A minibinder against a Brevundimonas RelE/ParE family toxin

The surface covered by the binder consisted of the target's N-terminal strand and the two helices that follow it, where exposed hydrophobic side chains lay among amides and charged groups. The target was a RelE/ParE family toxin from a type II toxin-antitoxin system of Brevundimonas, and the binder was an 85-residue miniprotein that met it with its second and third helices. All structures and binding effects described here were predicted by computation, and none was measured.

Target sequence: MILRLSEQAQRDVNAQIDWLAEHSPRSAEEALEEIFRVFDLLEELPYLGIITERGWREKGVDFGRDGYVVCYVVRASDILVVRFFHARQDRS

Starting binder sequence: MEEELREFLSTLTLEELEEFEDNMWYIRREVNKAYRALVQQLDEAAGEISEEEAEAIRSPAYGILRGVHDTIDLVFKEIKRKKSQ

Predicted structure:
Amino acid sequence: MILRLSEQAQRDVNAQIDWLAEHSPRSAEEALEEIFRVFDLLEELPYLGIITERGWREKGVDFGRDGYVVCYVVRASDILVVRFFHARQDRS
Amino acid sequence: MEEELREFLSTLTLEELEEFEDNMWYIRREVNKAYRALVQQLDEAAGEISEEEAEAIRSPAYGILRGVHDTIDLVFKEIKRKKSQ
């Protein structure tokens, strides 16, 4: 099942990668590698992410101290990533 | 190269751009799979090649993956531009 990003999700990813690149180009490369690994995983296992009250699913990306969250929906023929966030603080 | 790609994309109709975008997601999937396979092969060769040799192979391959991502950004920009006309 093919994974797509909305325009906003693409901008979300770009913002995180650009921030990292300004501080460490190597970290930006490593982050993008991990993000794309998770995208590939979701294409194989679309329902892996936890469904939320907002109706979208969330899957974590392990990177750095906090990581990221992929927010997505599963549609009839594809997966649409709707948002991409730096992981939320609230759980530790 | 970005200017040349942007000029090409500007010649497409909205329907053609949407088809191009669709193809780009499939290309990104395949490029990502190939890149991950390459990284795994380099990891397995760590005792046989130096870190410098591995980086010389990995860095250009990452550039290809990044180029696909950047192309998708240009496609989104052009679609938005055409929808605003």

Each variant carried a replacement in the best binder so far, called the incumbent, and was compared with that binder.

1. With Asp73Leu, the binder was predicted to bind the target about as readily as before. Asp73, in the third helix, had hydrogen-bonded to target Gln10 and Asn14. Leucine cannot form such side-chain bonds, and it lay instead against target Glu33 and Phe36 in a different binding arrangement. The tie therefore said little about whether leucine suited the original site, and the starting design remained the incumbent.

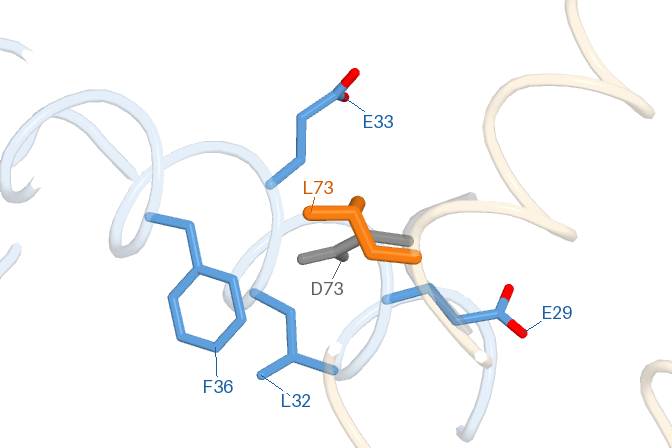
Asp73Leu with the old binder laid onto the new pose, showing the old side chain in gray, the new in orange and target Glu29, Leu32, Glu33 and Phe36 in blue. Only one of the repeated predictions is pictured each time, with dashes for its possible hydrogen bonds; the description keeps to bonds found in a majority of the models.

2. Once the binder acquired Trp25Val, the modelled complex was less stable. Trp25, in the second helix, had spread across Ile2, Arg4 and Leu5 at the target's N-terminus, whereas valine reached only Ile2. The small side chain probably covered too little of the strand. Binder Arg29 gained a salt bridge to target Glu43, but binder Asp73 lost its hydrogen bond to target Gln10.

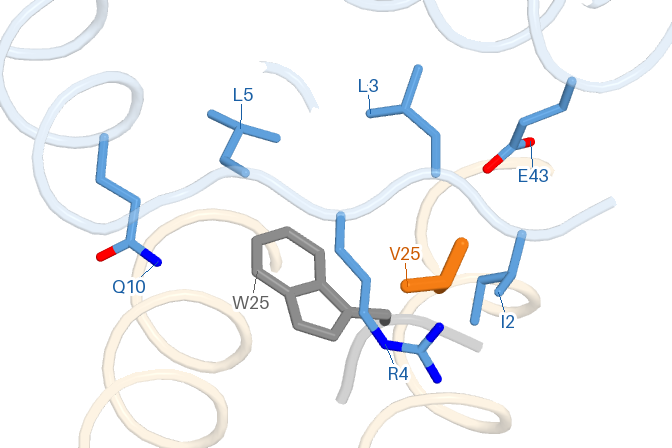
Trp25Val beside target Ile2, Leu3, Arg4 and Leu5.

3. According to the prediction, Lys33Tyr made the binder far worse at holding the target. Lys33, in the second helix, had only grazed target Asp40, yet the variant could not be placed reliably on the target. Losing a positive charge near that carboxylate may have mattered, but so slight a contact did not explain the size of the effect.

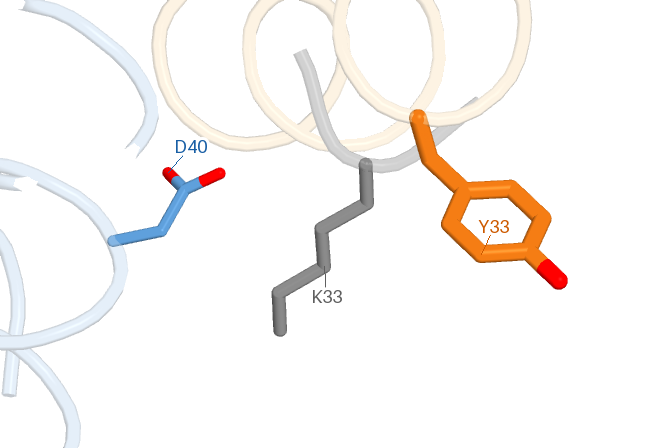
Lys33Tyr near target Asp40.

4. Arg28Ala appeared to impair predicted binding severely. Arg28, in the second helix, had rested against target Phe36, and with alanine no dependable arrangement of the complex emerged. Arginine offers a long aliphatic stem and a flat guanidinium group to an aromatic ring, a surface that a methyl group presumably could not supply.

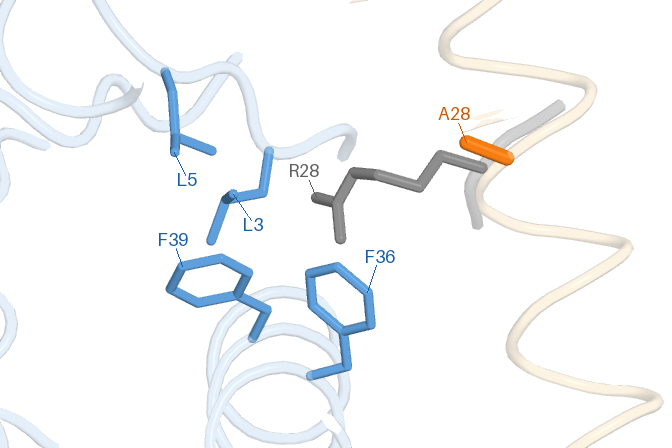
Arg28Ala laid onto the earlier design's pose, with target Leu3, Leu5, Phe36 and Phe39.

5. Adding Arg66Lys to the binder was expected to make binding much tighter. Arg66, in the third helix, had merely brushed target Ile17, Asp18 and Leu32, while lysine settled against Leu32. The slimmer side chain may have fitted this hydrophobic spot better while keeping the charge, although the contact change was modest for so large a gain. This variant became the incumbent.

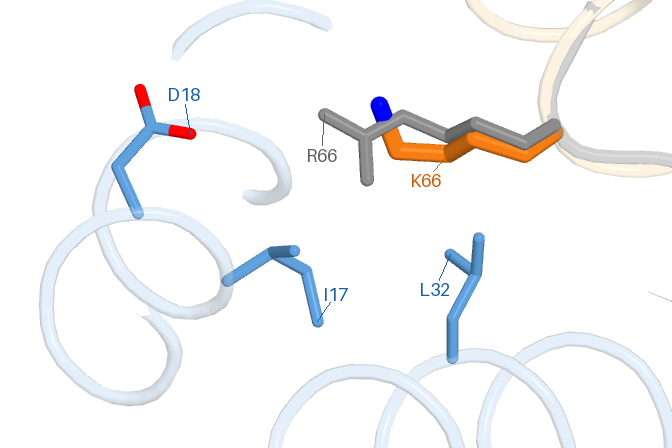
Arg66Lys with target Ile17, Asp18 and Leu32.

6. Carrying His69Leu, the binder was predicted to bind far less readily. His69, in the third helix, had hydrogen-bonded to target Gln10 and Asn14 while touching Phe36. Leucine kept a backbone hydrogen bond to Gln10 and lay against target Leu32 and Phe36, and binder Val39 gained contact with target Glu33. The added packing apparently could not repay the loss of the imidazole's hydrogen bonds.

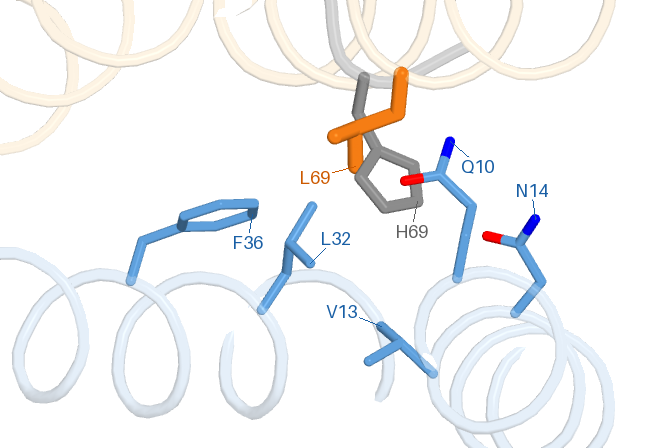
His69Leu among target Gln10, Val13, Asn14, Leu32 and Phe36.

7. With Tyr35Leu in the binder, the computed complex was much less stable. Tyr35, in the second helix, had both leaned on target Glu33 and hydrogen-bonded to it, but leucine made no lasting contact. Binder Arg58 also lost its salt bridges to target Glu29 and Glu33, and binder Tyr62 left target Leu32, suggesting that Tyr35 helped to seat this whole region.

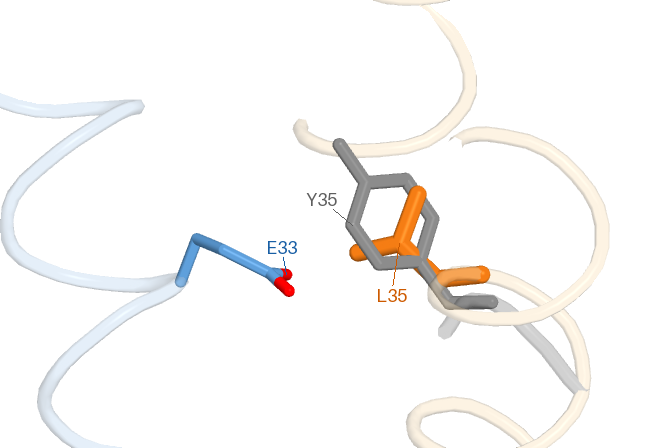
Tyr35Leu beside target Glu33.

8. In the prediction, Tyr35Arg left the binder far less able to hold the target. Arginine could in principle have paired with target Glu33, the tyrosine's partner, but it bridged to target Asp40 instead. Despite some new packing elsewhere, binder Trp25, Arg28 and Arg29 lost their respective contacts with target Ile2, Phe36 and Glu43. Taken with the leucine variant, this suggested that the site favored a ring and a hydrogen-bond donor together.

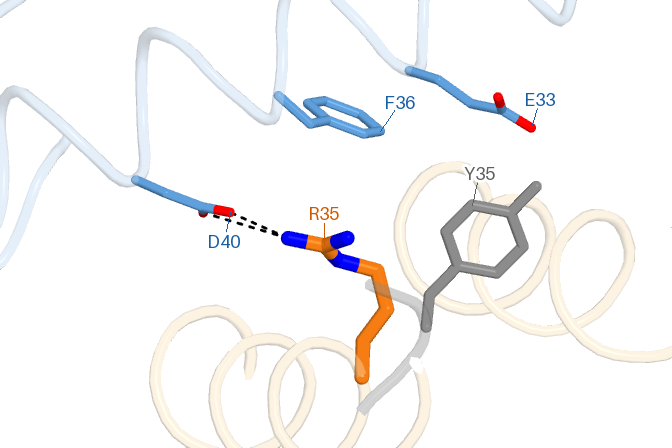
Tyr35Arg with target Glu33, Phe36 and Asp40.

9. Arg58Met appeared to impair binding in the model. In the incumbent, Arg58 of the third helix formed salt bridges with target Glu29 and Glu33, although it also lay near the like charge of target Arg26. Neutral methionine found no steady partner. The attraction to the two glutamates probably outweighed any repulsion that the replacement relieved.

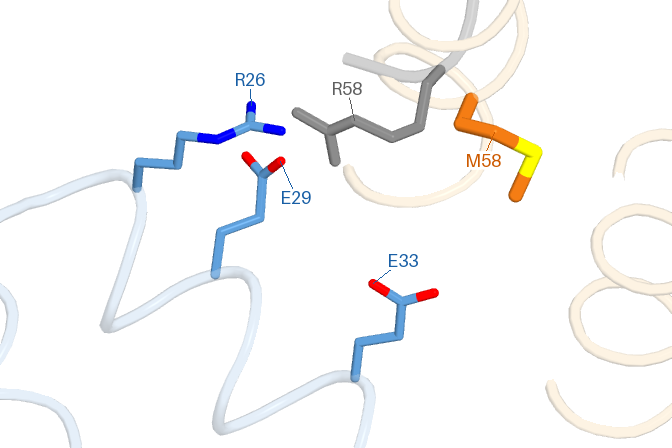
Arg58Met with target Arg26, Glu29 and Glu33.

10. Introducing Trp25Gln was expected to make binding much weaker. Glutamine touched target Arg4 and hydrogen-bonded to the backbone of Leu5, but gave up the indole's packing against Ile2 and Leu5. Farther away, binder Tyr35 and Arg58 lost their polar bonds to target Glu33. As with valine, the likely shortcoming was the absence of a broad surface to lay over the strand.

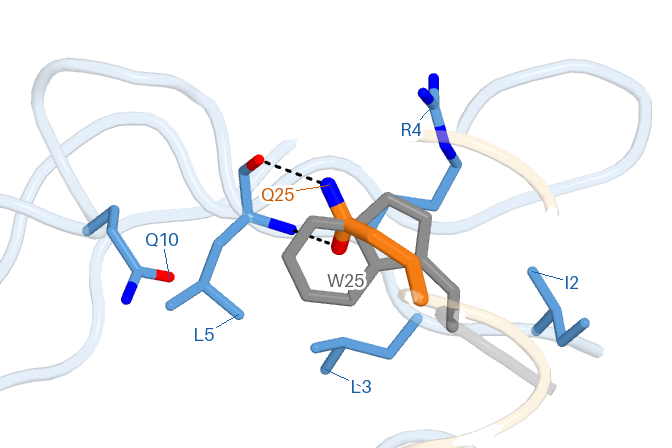
Trp25Gln beside target Ile2, Leu3, Arg4 and Leu5.

11. Given Asp73Gln, the binder was predicted to bind far less readily. The aspartate's hydrogen bonds to target Gln10 and Asn14 gave way to a complex with no trustworthy geometry. Glutamine can form hydrogen bonds, but it is longer and uncharged. Since leucine had also failed to preserve the original arrangement, that arrangement may have depended on a short carboxylate here.

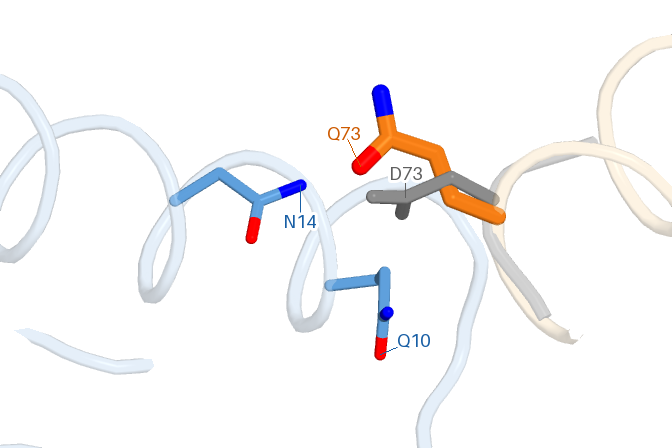
Asp73Gln laid onto the earlier design's pose, with target Gln10 and Asn14.

12. When the binder acquired Arg36Lys, the modelled complex became much less stable. Arg36, in the second helix, had lain along target Arg37 and formed a salt bridge with target Asp40, and the lysine variant had no well-defined position on the target. Charge alone was seemingly insufficient, perhaps because lysine lacks the reach and planar bonding surface of the guanidinium group.

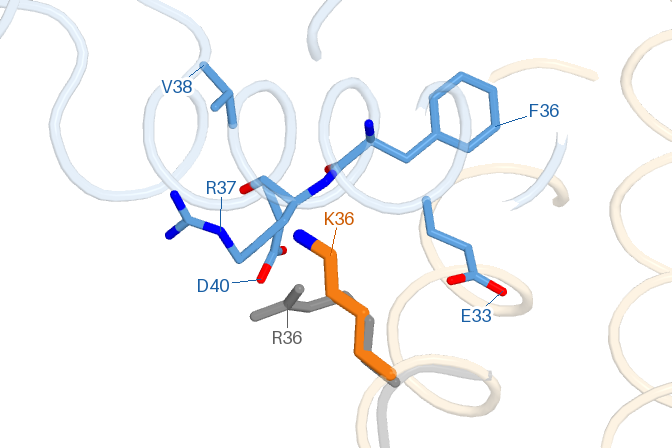
Arg36Lys laid onto the earlier design's pose, with target Glu33, Phe36, Arg37 and Asp40.

13. According to the prediction, Leu65Gln made the binder worse at holding the target. Both side chains touched target Phe36 from the third helix, but in the variant binder Arg28 lost contact with that residue and binder Asn32 lost its hydrogen bond to the Phe36 backbone. A polar amide was probably a poorer neighbor for the ring than leucine.

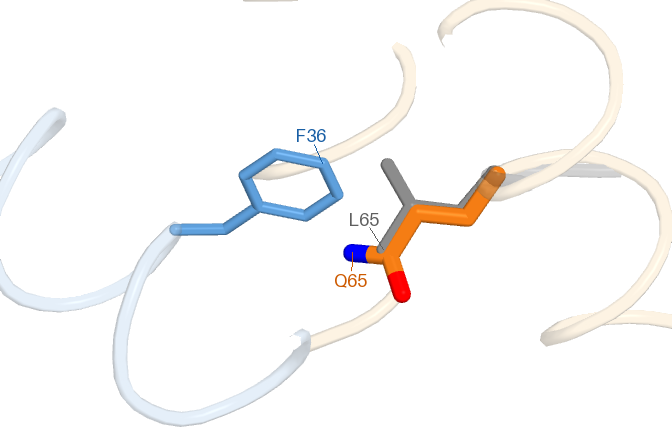
Leu65Gln beside target Phe36.

14. Phe76Ala appeared to impair computed binding greatly. Phe76, late in the third helix, had covered target Ser6, Glu7 and Gln10, where the strand leads into the first helix. The alanine variant could not be positioned with any certainty. Even polar residues present carbon surfaces for packing, and the ring may have anchored this end of the interface on them.

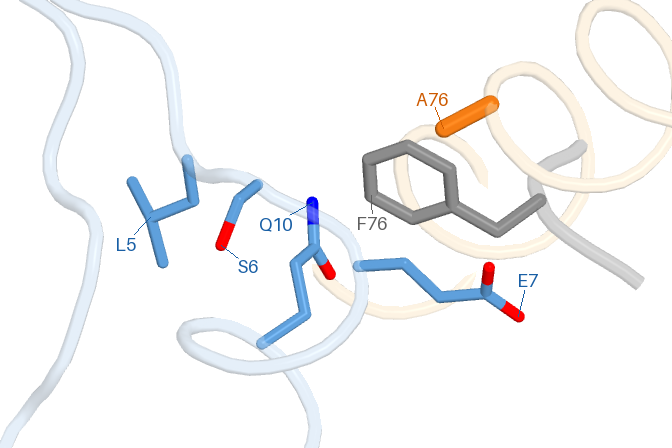
Phe76Ala with target Leu5, Ser6, Glu7 and Gln10.

15. Adding Leu65Trp was expected to make binding weaker. Tryptophan reached target Ile17 and Leu32 as well as the leucine's partner, Phe36. Other contacts shifted, however, and although some were gained, binder Trp25 left target Ile2, binder Arg28 left Phe36, and binder Tyr35 lost its hydrogen bond to target Glu33. The extra bulk seemingly disturbed the fit, so both replacements at this position pointed to a medium-sized hydrophobic residue.

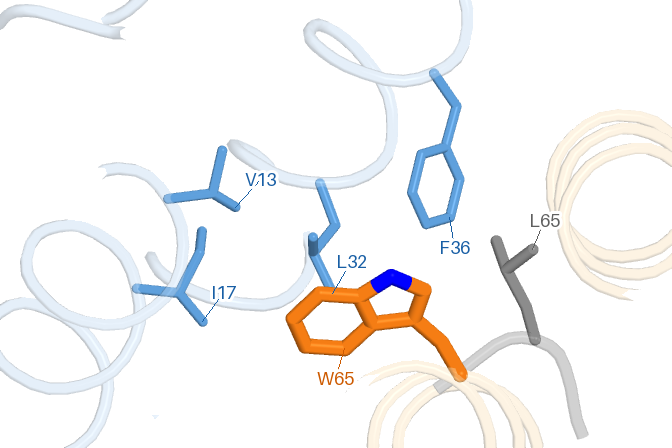
Leu65Trp among target Val13, Ile17, Leu32 and Phe36.

16. With Lys77Glu, the binder was predicted to bind the target more readily. Neither side chain at this third-helix position made a persistent contact with the target, so the contacts did not explain the gain. The charge reversal might have altered longer-range electrostatics or interactions within the binder. The variant, which retained Arg66Lys, became the incumbent.

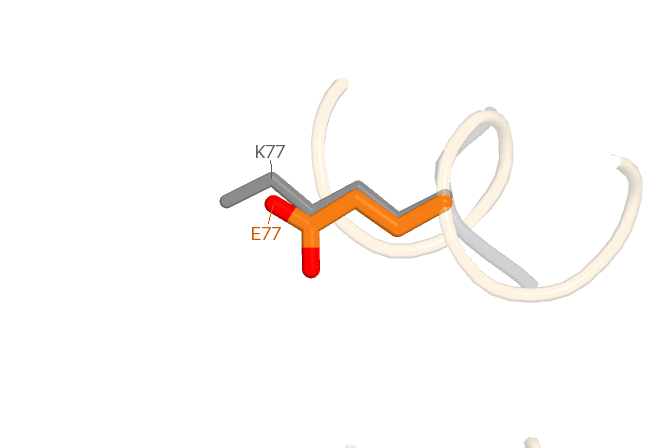
Lys77Glu, with no target residue close enough to be drawn.

17. When the new incumbent acquired His69Leu, the predicted complex was much less stable. Leucine again exchanged the side-chain hydrogen bonds to target Gln10 and Asn14 for contact with target Leu32. This time binder Arg58 and Tyr62 also lost their hold on target Glu33. The same outcome in both backgrounds strengthened the inference that the histidine's polar bonds mattered.

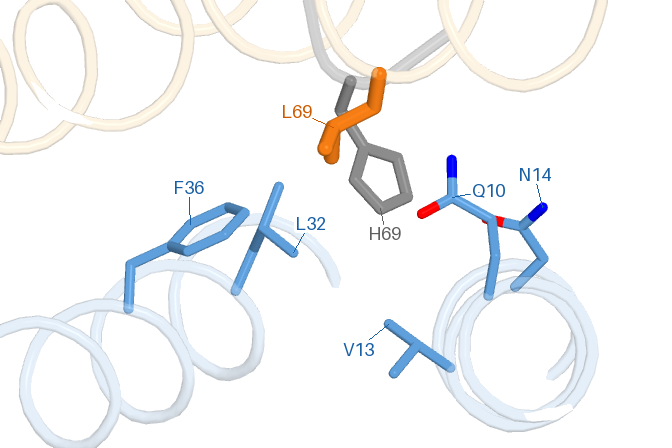
His69Leu with target Gln10, Val13, Asn14, Leu32 and Phe36.

18. By the prediction, Tyr62Glu made the binder far worse at holding the target. Tyr62, in the third helix, had lain across target Glu29, Leu32 and Glu33, and the variant yielded no convincing complex. Glutamate removed the aromatic surface and would have placed a negative charge beside two target carboxylates, either of which could have caused the loss.

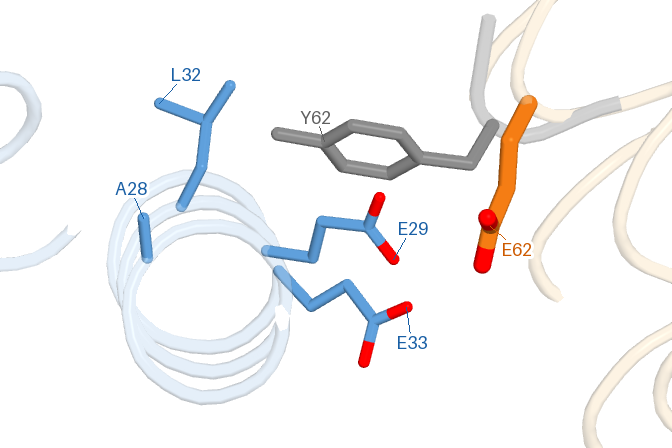
Tyr62Glu laid onto the earlier design's pose, with target Ala28, Glu29, Leu32 and Glu33.

The best design overall carried Arg66Lys+Lys77Glu. It was predicted to bind far better than the starting design, and its interface was modelled with confidence.

Final binder sequence: MEEELREFLSTLTLEELEEFEDNMWYIRREVNKAYRALVQQLDEAAGEISEEEAEAIRSPAYGILKGVHDTIDLVFEEIKRKKSQ

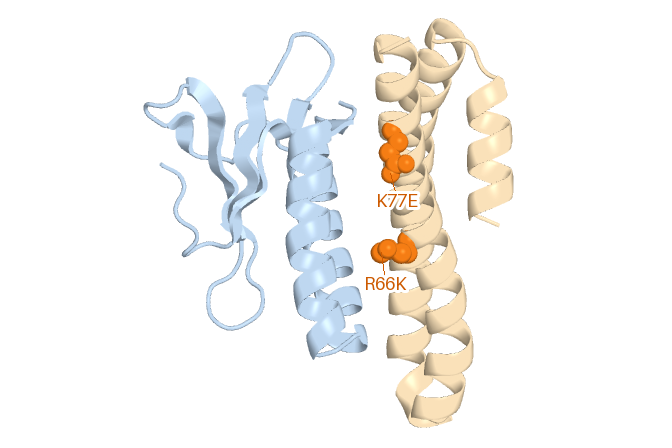
The final complex, with the target in pale blue, the binder in pale orange and the Arg66Lys+Lys77Glu side chains as orange spheres.

The predictions favored a binder that surrounded target Leu32 and Phe36 with side chains of suitable size. These were a long arginine at binder position 28, an aromatic ring at 62, leucine rather than glutamine or tryptophan at 65, and lysine rather than arginine at 66. They also favored broad aromatic residues, binder Trp25 and Phe76, over the target's N-terminal strand and the start of its first helix.

Around this packing, the predictions favored specific polar partners. Binder His69 and Asp73 hydrogen-bonded to target Gln10 and Asn14, although leucine at 73 did about as well in a different arrangement. The acidic face of the target's second helix, formed by Glu29, Glu33 and Asp40, was best met by binder Tyr35, Arg36 and Arg58. Lysine at binder position 33 and glutamate at 77 were also preferred, for reasons the contacts left unclear.

The changes disfavored in the models were shrinking the large interface residues, trading the hydrogen bonds of binder Tyr35 or His69 for a plain hydrophobic side chain, and removing positive charge or adding negative charge beside the target's acidic face. Arginine and lysine could not be treated as interchangeable, since the same exchange greatly improved predicted binding at binder position 66 and greatly impaired it at position 36.